User: The target is a NirD/YgiW/YdeI family stress tolerance protein from Desulfovibrionaceae: MRISFPLLALALLSLLPPCPAEAAFLGPSATNAPASSLRECADAEEMTTCVLSGHIVRREHKNRYTFESEGGQMIVDIPPHVFGQLDVRPEQTVRLTGEVGGKRHPERMDTHLRVRYIEVLP

The starting binder is a nanobody: EVQLVESGGGLVQPGGSLTLSCAASGFSIDDFKLAWYRQAPGKKRELVAGVKHSGSAFYMDSVKGRFTISRDNAKNSVYLQMNSLRAEDTAVYYCAAQHVVSPGEQYWGQGTLVTVSS

Here is the predicted structure of the unmutated complex.
Amino acid sequence: MRISFPLLALALLSLLPPCPAEAAFLGPSATNAPASSLRECADAEEMTTCVLSGHIVRREHKNRYTFESEGGQMIVDIPPHVFGQLDVRPEQTVRLTGEVGGKRHPERMDTHLRVRYIEVLP
Amino acid sequence: EVQLVESGGGLVQPGGSLTLSCAASGFSIDDFKLAWYRQAPGKKRELVAGVKHSGSAFYMDSVKGRFTISRDNAKNSVYLQMNSLRAEDTAVYYCAAQHVVSPGEQYWGQGTLVTVSS
Repeated sequence: MRISFPLLALALLSLLPPCPAEAAFLGPSATNAPASSLRECADAEEMTTCVLSGHIVRREHKNRYTFESEGGQMIVDIPPHVFGQLDVRPEQTVRLTGEVGGKRHPERMDTHLRVRYIEVLP
Repeated sequence: EVQLVESGGGLVQPGGSLTLSCAASGFSIDDFKLAWYRQAPGKKRELVAGVKHSGSAFYMDSVKGRFTISRDNAKNSVYLQMNSLRAEDTAVYYCAAQHVVSPGEQYWGQGTLVTVSS
């Protein structure tokens, strides 16, 4: 009797790469910005690079969080892959590196930091 | 007490002009982003124009070239100059303020009615 081949169930799922580590070179670099003030970042033009130290104090919505630093608070956008395997608590001091977003819709007051990298500080 | 008070609304012919004013009291606008919103009957409130703490201004597409937002920190006030008014600009206009470094600190005015009609 003929055997039907209903099984094009792809073994290709085993070819998915593991999630890459988000660790980056943390040494001196020509592309690293100096530490920025929170006020300057909150009022900066889009694509301005910011490096801020402080606390991720609460999740607002989707990937949006309130970040608290000296000088006040700012909204930050942190995708799950940027967190990676980090377990970040509000009492931990972190350093965020990212770029200012929100200019795409100039009719809205939607300035935020698009976070590219998180460093948990001791 | 903290207040935003709008004024300058009224009835105007199509093609006319109005200047809306918003005076803040109980706080300084220096550390605030400022905006004008409007709400027409049966519609959602929408952002019309905004001005950042840095002084950069933003406008919705339908008002660009006709409306000008400005701030005067010394008078603790924000303004909306509206030119070439159209019937679709008829709405209640609201002044709003949001603190630059405390995004949860927001204030709203009570609104001023602008009617554009023949």

Where do they meet?

Model: The target site spans helical Leu38, Arg39, Ala42 and Asp43, a strand from Gly72 to Ile75, and loop residues including Glu45, Gly71 and Pro106 to Met109. All three binder CDR loops and some framework reach it. Numbering runs sequentially along each chain, without an antibody scheme. Both the structures and the binding changes are computed, not measured. Each step is compared with the parent sequence, the best design so far.

User: What does swapping Val101 to Ile in CDR3 do?

Model: It is expected to reduce affinity. Val101 nestles against target Leu38, Arg39, Gly71 and Gly72, with a backbone hydrogen bond to Gln73. The variant has no reliable pose, but the space may be too tight for an extra carbon.

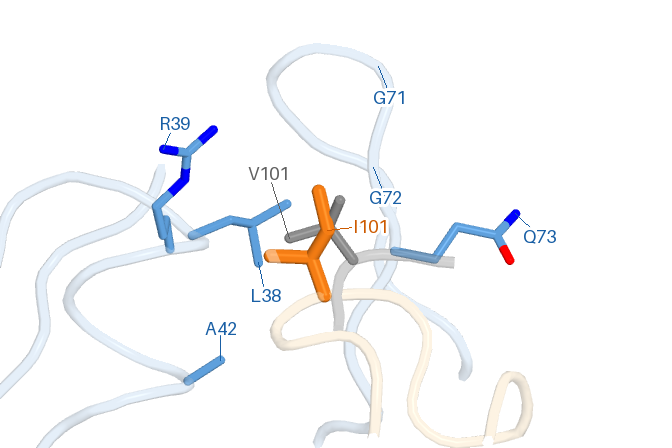
Val101 to Ile, with the old side chain gray, the new one orange, and target residues including Leu38, Arg39 and Gln73 blue. These views use one predicted model apiece and draw its polar contacts as dashes; the text goes by what most predictions agree on, which may be fewer bonds.

User: And Phe58 to Trp in CDR2?

Model: That ranks lower. Phe58 rests on target Pro106. The larger ring may not fit there, though its placement is uncertain.

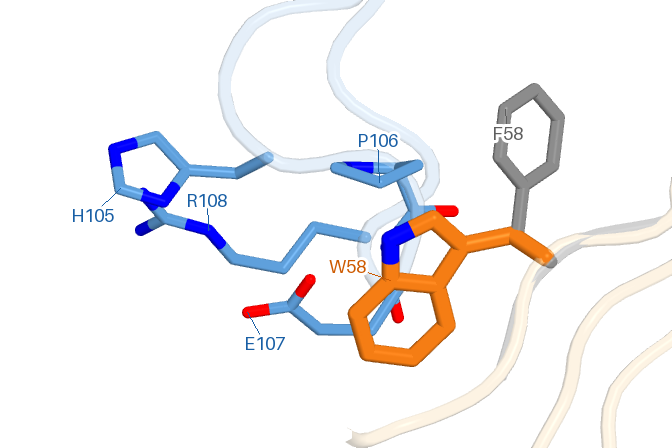
Phe58 to Trp, overlaid on the parent pose near target Pro106 and Glu107.

User: What about Val100 to Leu in CDR3?

Model: This is a far better predicted binder and becomes the parent sequence. Valine only grazes target Arg39, Ala42 and Gln73, whereas leucine lies against Arg39, Ala42 and Asp43, probably because its longer side chain reaches the helix.

Elsewhere, binder Gln98 replaces Lys33 and Ala35 against target Met109, and binder Ser54 gains a hydrogen bond to target Asp43 as His53 loses one.

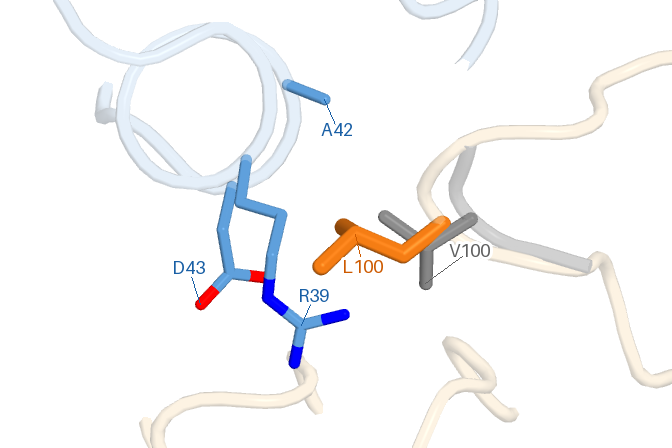
Val100 to Leu beside target Arg39, Ala42 and Asp43.

User: How does Leu100 to Ile compare?

Model: It scores far below the parent sequence, with no dependable pose. Isoleucine has leucine's atoms but branches next to the backbone, like valine, which suggests that shape matters against the target helix.

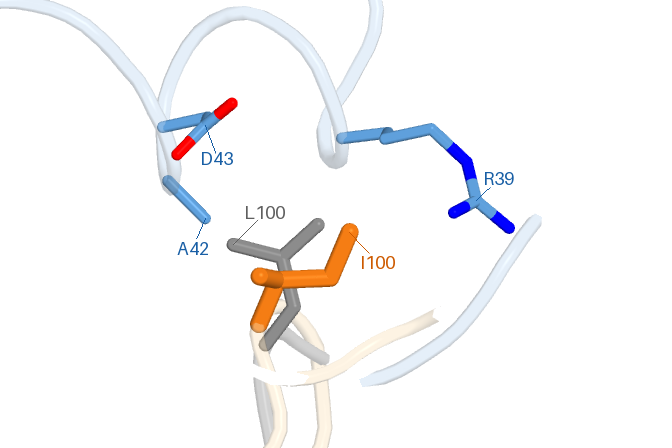
Leu100 to Ile beside target Arg39, Ala42 and Asp43.

User: What happens with His53 to Arg in CDR2?

Model: The modelled interaction gets much weaker. His53 makes a backbone hydrogen bond with target Asp43, and the variant cannot be placed confidently. A long, positive side chain might be repelled by nearby target Arg39.

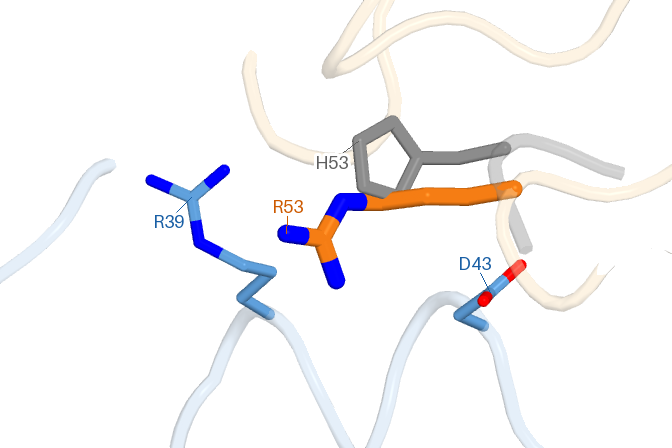
His53 to Arg near target Arg39 and Asp43.

User: And Asp31 to Trp in CDR1?

Model: In this parent sequence, it ranks far lower. Asp31 forms a salt bridge with target Arg39, which neutral tryptophan cannot do. Without a trustworthy pose, it is unclear whether that explains the whole drop.

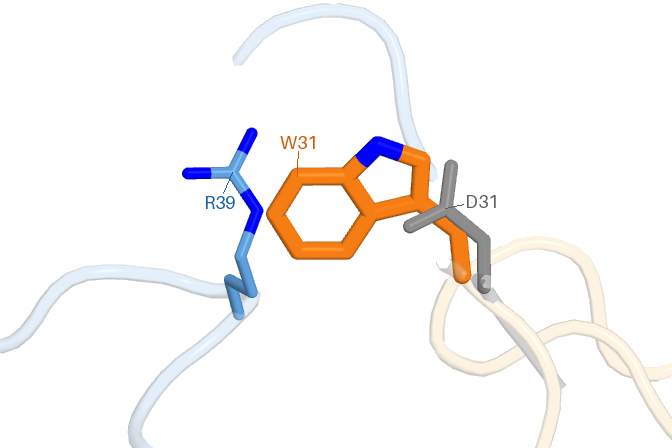
Asp31 to Trp near target Arg39.

User: What does Leu100 to Lys do?

Model: It is expected to reduce affinity sharply, and its pose is unresolved. Lysine has the length to reach target Arg39, Ala42 and Asp43, but probably brings an unwelcome charge to a surface that leucine covers with hydrocarbon.

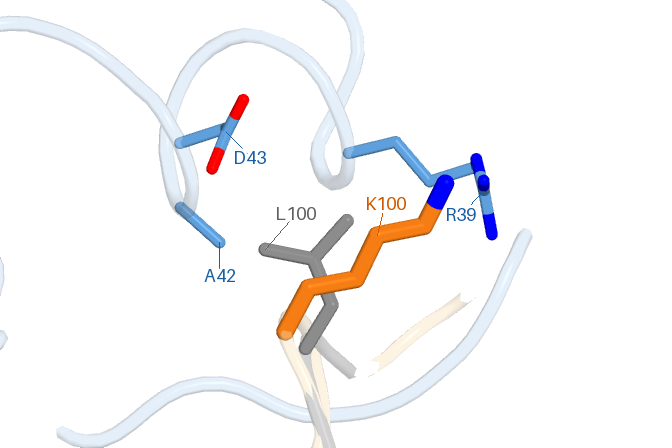
Leu100 to Lys, overlaid on the parent pose near target Arg39, Ala42 and Asp43.

User: How about Val101 to Asp?

Model: That is a much poorer predicted binder, with no convincing pose. Valine sits between the target's helix and strand, where a carboxylate would probably pay heavily for shedding its water.

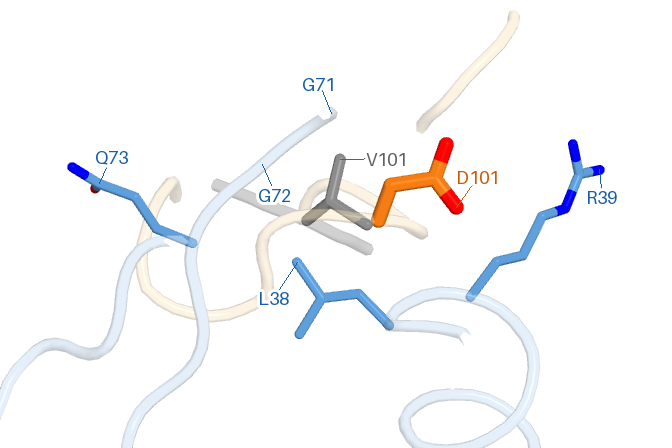
Val101 to Asp among target Leu38, Arg39, Gly71, Gly72 and Gln73.

User: And Lys52 to His in CDR2?

Model: It scores far below the parent sequence. Lys52 lies against target Asp43 and forms a salt bridge with Glu45. The variant's geometry is uncertain, but histidine is shorter and mostly neutral, so it plausibly suits this acidic patch less.

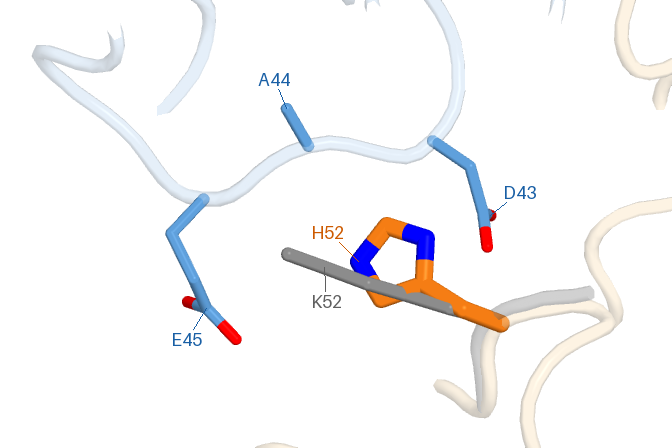
Lys52 to His, overlaid on the parent pose near target Asp43, Ala44 and Glu45.

User: What comes of Asp31 to Lys?

Model: The modelled interaction becomes far weaker, and no reliable pose emerges. The swap turns the partner of target Arg39 from negative to positive, likely replacing attraction with repulsion.

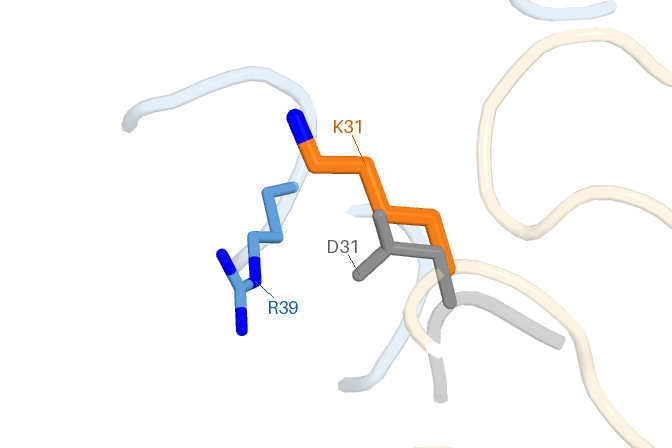
Asp31 to Lys near target Arg39.

User: What about Lys52 to Arg?

Model: This swap is expected to enhance affinity and joins Leu100 in the parent sequence. Arg52 presses against target Asp43 and Glu45, although lysine's salt bridge is no longer seen. Its broad, positive tip may cover the acidic patch better, but the contacts do not settle the reason.

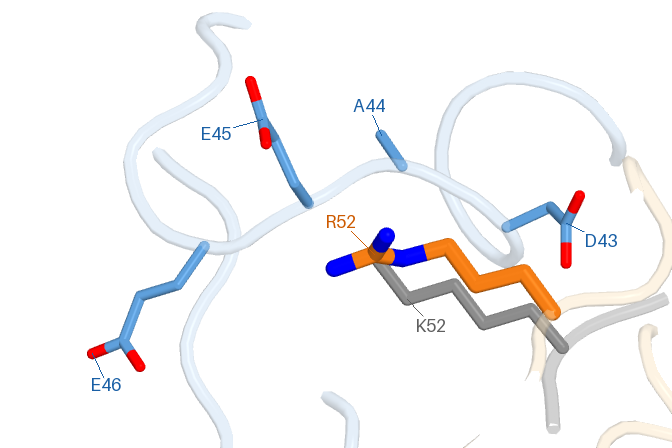
Lys52 to Arg beside target Asp43, Ala44, Glu45 and Glu46.

User: And Pro103 to Trp in CDR3?

Model: It ranks much lower. Pro103 sits on target Gln73, Met74 and Ile75. With no credible pose for the variant, one can only infer that tryptophan crowds this strand or that the binder loop needs proline's rigidity.

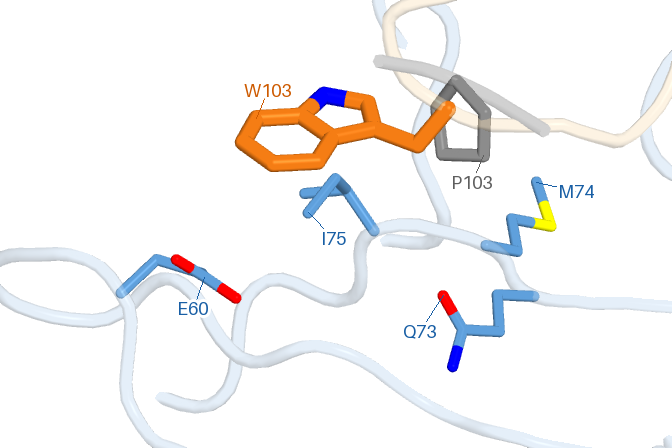
Pro103 to Trp near target Glu60, Gln73, Met74 and Ile75.

User: How does Asp31 to Trp fare in the current parent sequence?

Model: It scores about level, so Asp31 stays. Tryptophan leans on target Arg39, perhaps making up for the lost salt bridge. The same swap ranks far lower when the binder has Lys52, so its predicted effect depends on the surrounding sequence.

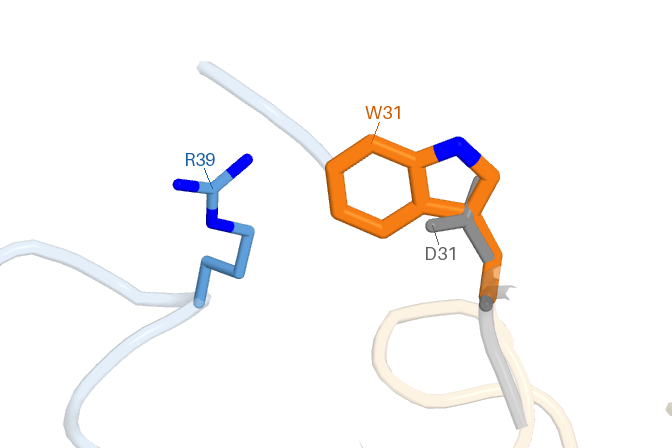
Asp31 to Trp beside target Arg39.

User: What does His53 to Ala do?

Model: The modelled interaction gets stronger, and Ala53 is carried forward. Both residues make the backbone hydrogen bond with target Asp43, so the contacts do not explain the gain. A smaller side chain may simply fit more easily beside the helix.

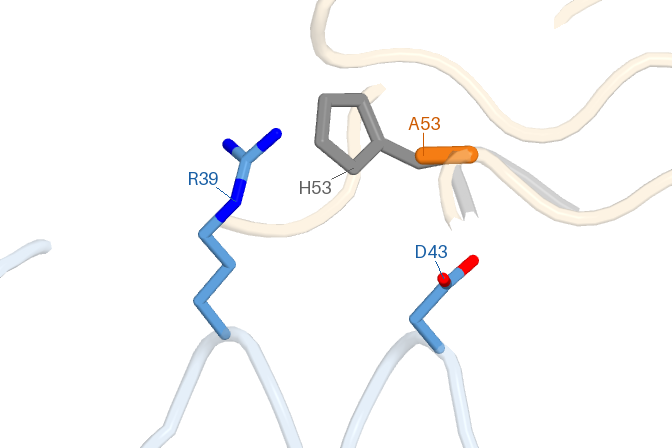
His53 to Ala near target Arg39 and Asp43.

User: And Arg52 to Trp?

Model: This is a far poorer predicted binder. Tryptophan still touches target Asp43 but trades Glu45 for Lys103. Binder Lys33 loses its hydrogen bonds to target Ala42 and Thr111, binder Leu47 replaces Tyr37 against target Glu107, and binder Phe58 gains contact with target Pro106. A bulky, neutral ring seems both to suit the acidic patch poorly and to shift the wider interface.

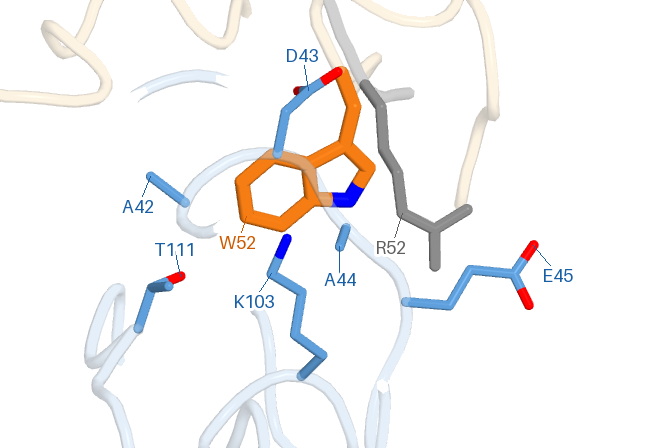
Arg52 to Trp among target residues including Asp43, Glu45 and Lys103.

User: How about Ala53 to Val?

Model: Predicted affinity is essentially unchanged, and alanine stays. The backbone hydrogen bond with target Asp43 persists, and valine's extra methyl groups add no new contact.

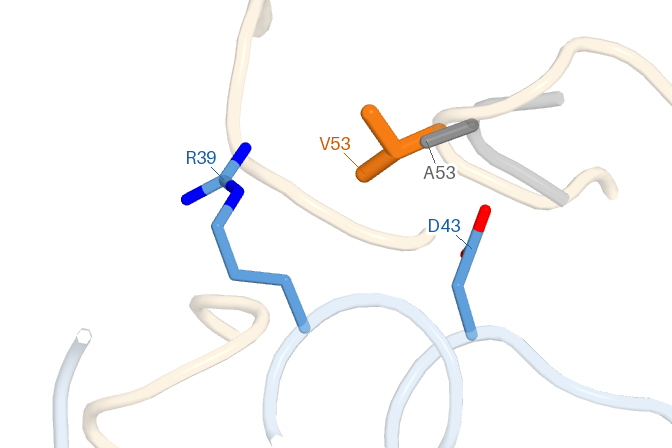
Ala53 to Val near target Arg39 and Asp43.

User: What happens with Ser54 to His in CDR2?

Model: The two rank about equally, so the parent sequence keeps serine. Either residue hydrogen bonds to target Asp43 through both backbone and side chain, which may be why the size difference is tolerated.

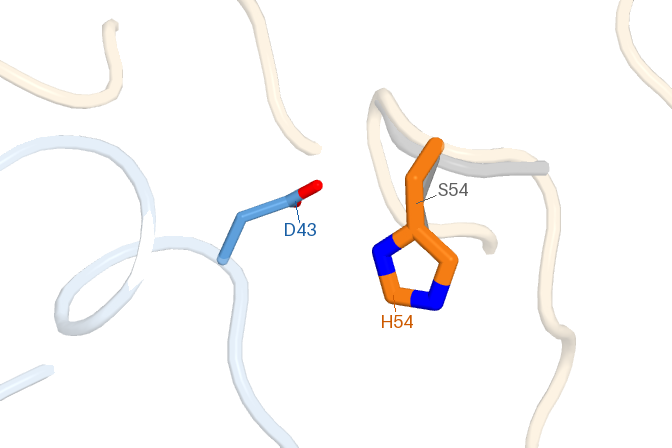
Ser54 to His beside target Asp43.

User: And Asp31 to Thr?

Model: It scores below the parent sequence. The salt bridge gives way to a glancing contact with target Arg39. Threonine apparently offers neither aspartate's charge nor tryptophan's broad surface.

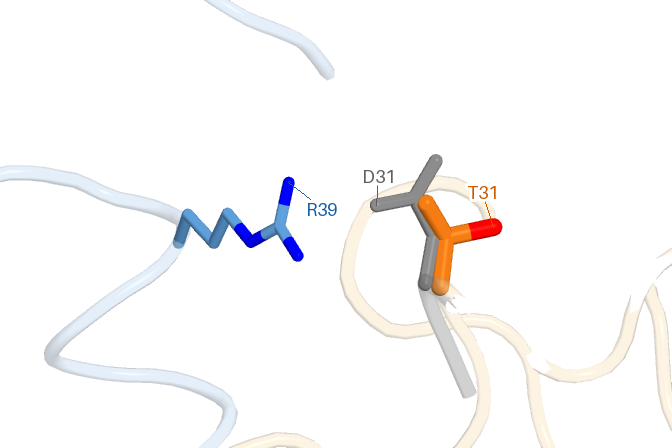
Asp31 to Thr near target Arg39.

User: What does Leu100 to Gln do?

Model: It is expected to reduce affinity greatly, and its placement is unreliable. Glutamine has comparable reach, but its polar amide is probably a poor substitute for leucine's methyl groups against target Arg39, Ala42 and Asp43.

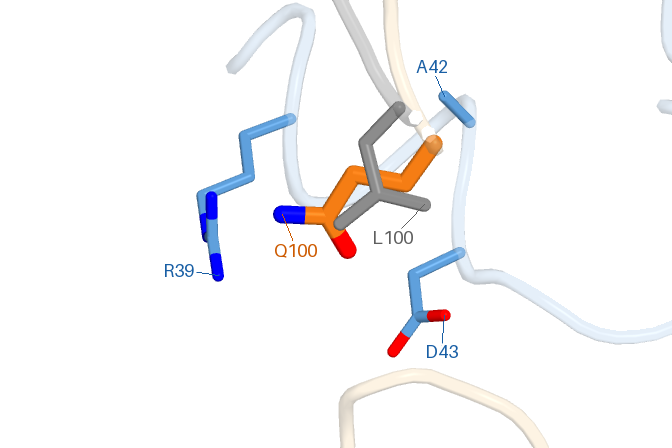
Leu100 to Gln, overlaid on the parent pose near target Arg39, Ala42 and Asp43.

User: Which design ranks highest overall?

Model: The one combining Val100 to Leu, Lys52 to Arg and His53 to Ala. It is a far better predicted binder than the start, with a confidently modelled interface.

Its sequence is: EVQLVESGGGLVQPGGSLTLSCAASGFSIDDFKLAWYRQAPGKKRELVAGVRASGSAFYMDSVKGRFTISRDNAKNSVYLQMNSLRAEDTAVYYCAAQHLVSPGEQYWGQGTLVTVSS

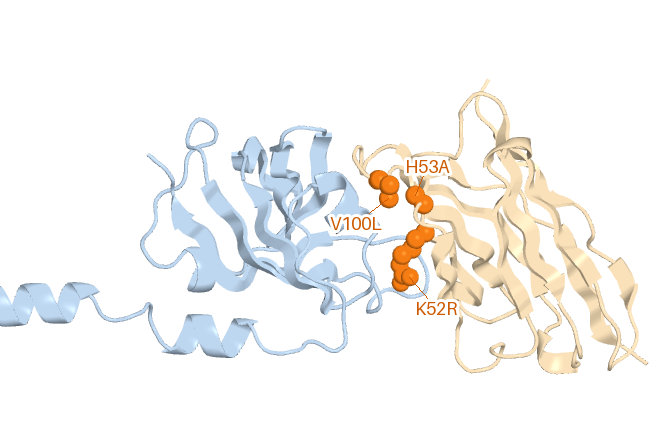
The final complex, with the target pale blue, the binder pale orange and the side chains that differ from the start as orange spheres.

User: What does this target want from a binder?

Model: The predictions favor closely fitting, nonpolar side chains in CDR3: Leu100 on the target helix, Val101 between helix and strand, and Pro103 on the strand. In CDR2, they favor a long, positive residue at 52, preferably arginine, against target Asp43 and Glu45, a small residue at 53, and a hydrogen bonding partner for target Asp43 at 54. Binder Asp31 suits target Arg39, while tryptophan matches it only in the step with Arg52 present.

Binder Lys33, Tyr37, Arg45, Leu47, Gln98, Gln106 and Trp108 contact the target loop from Pro106 to Thr111, though no swap tests them.

The predictions argue against early branching or polarity at binder position 100, extra bulk or negative charge at 101, lysine or threonine at 31, histidine at 52, arginine at 53, and tryptophan at 52, 58 or 103.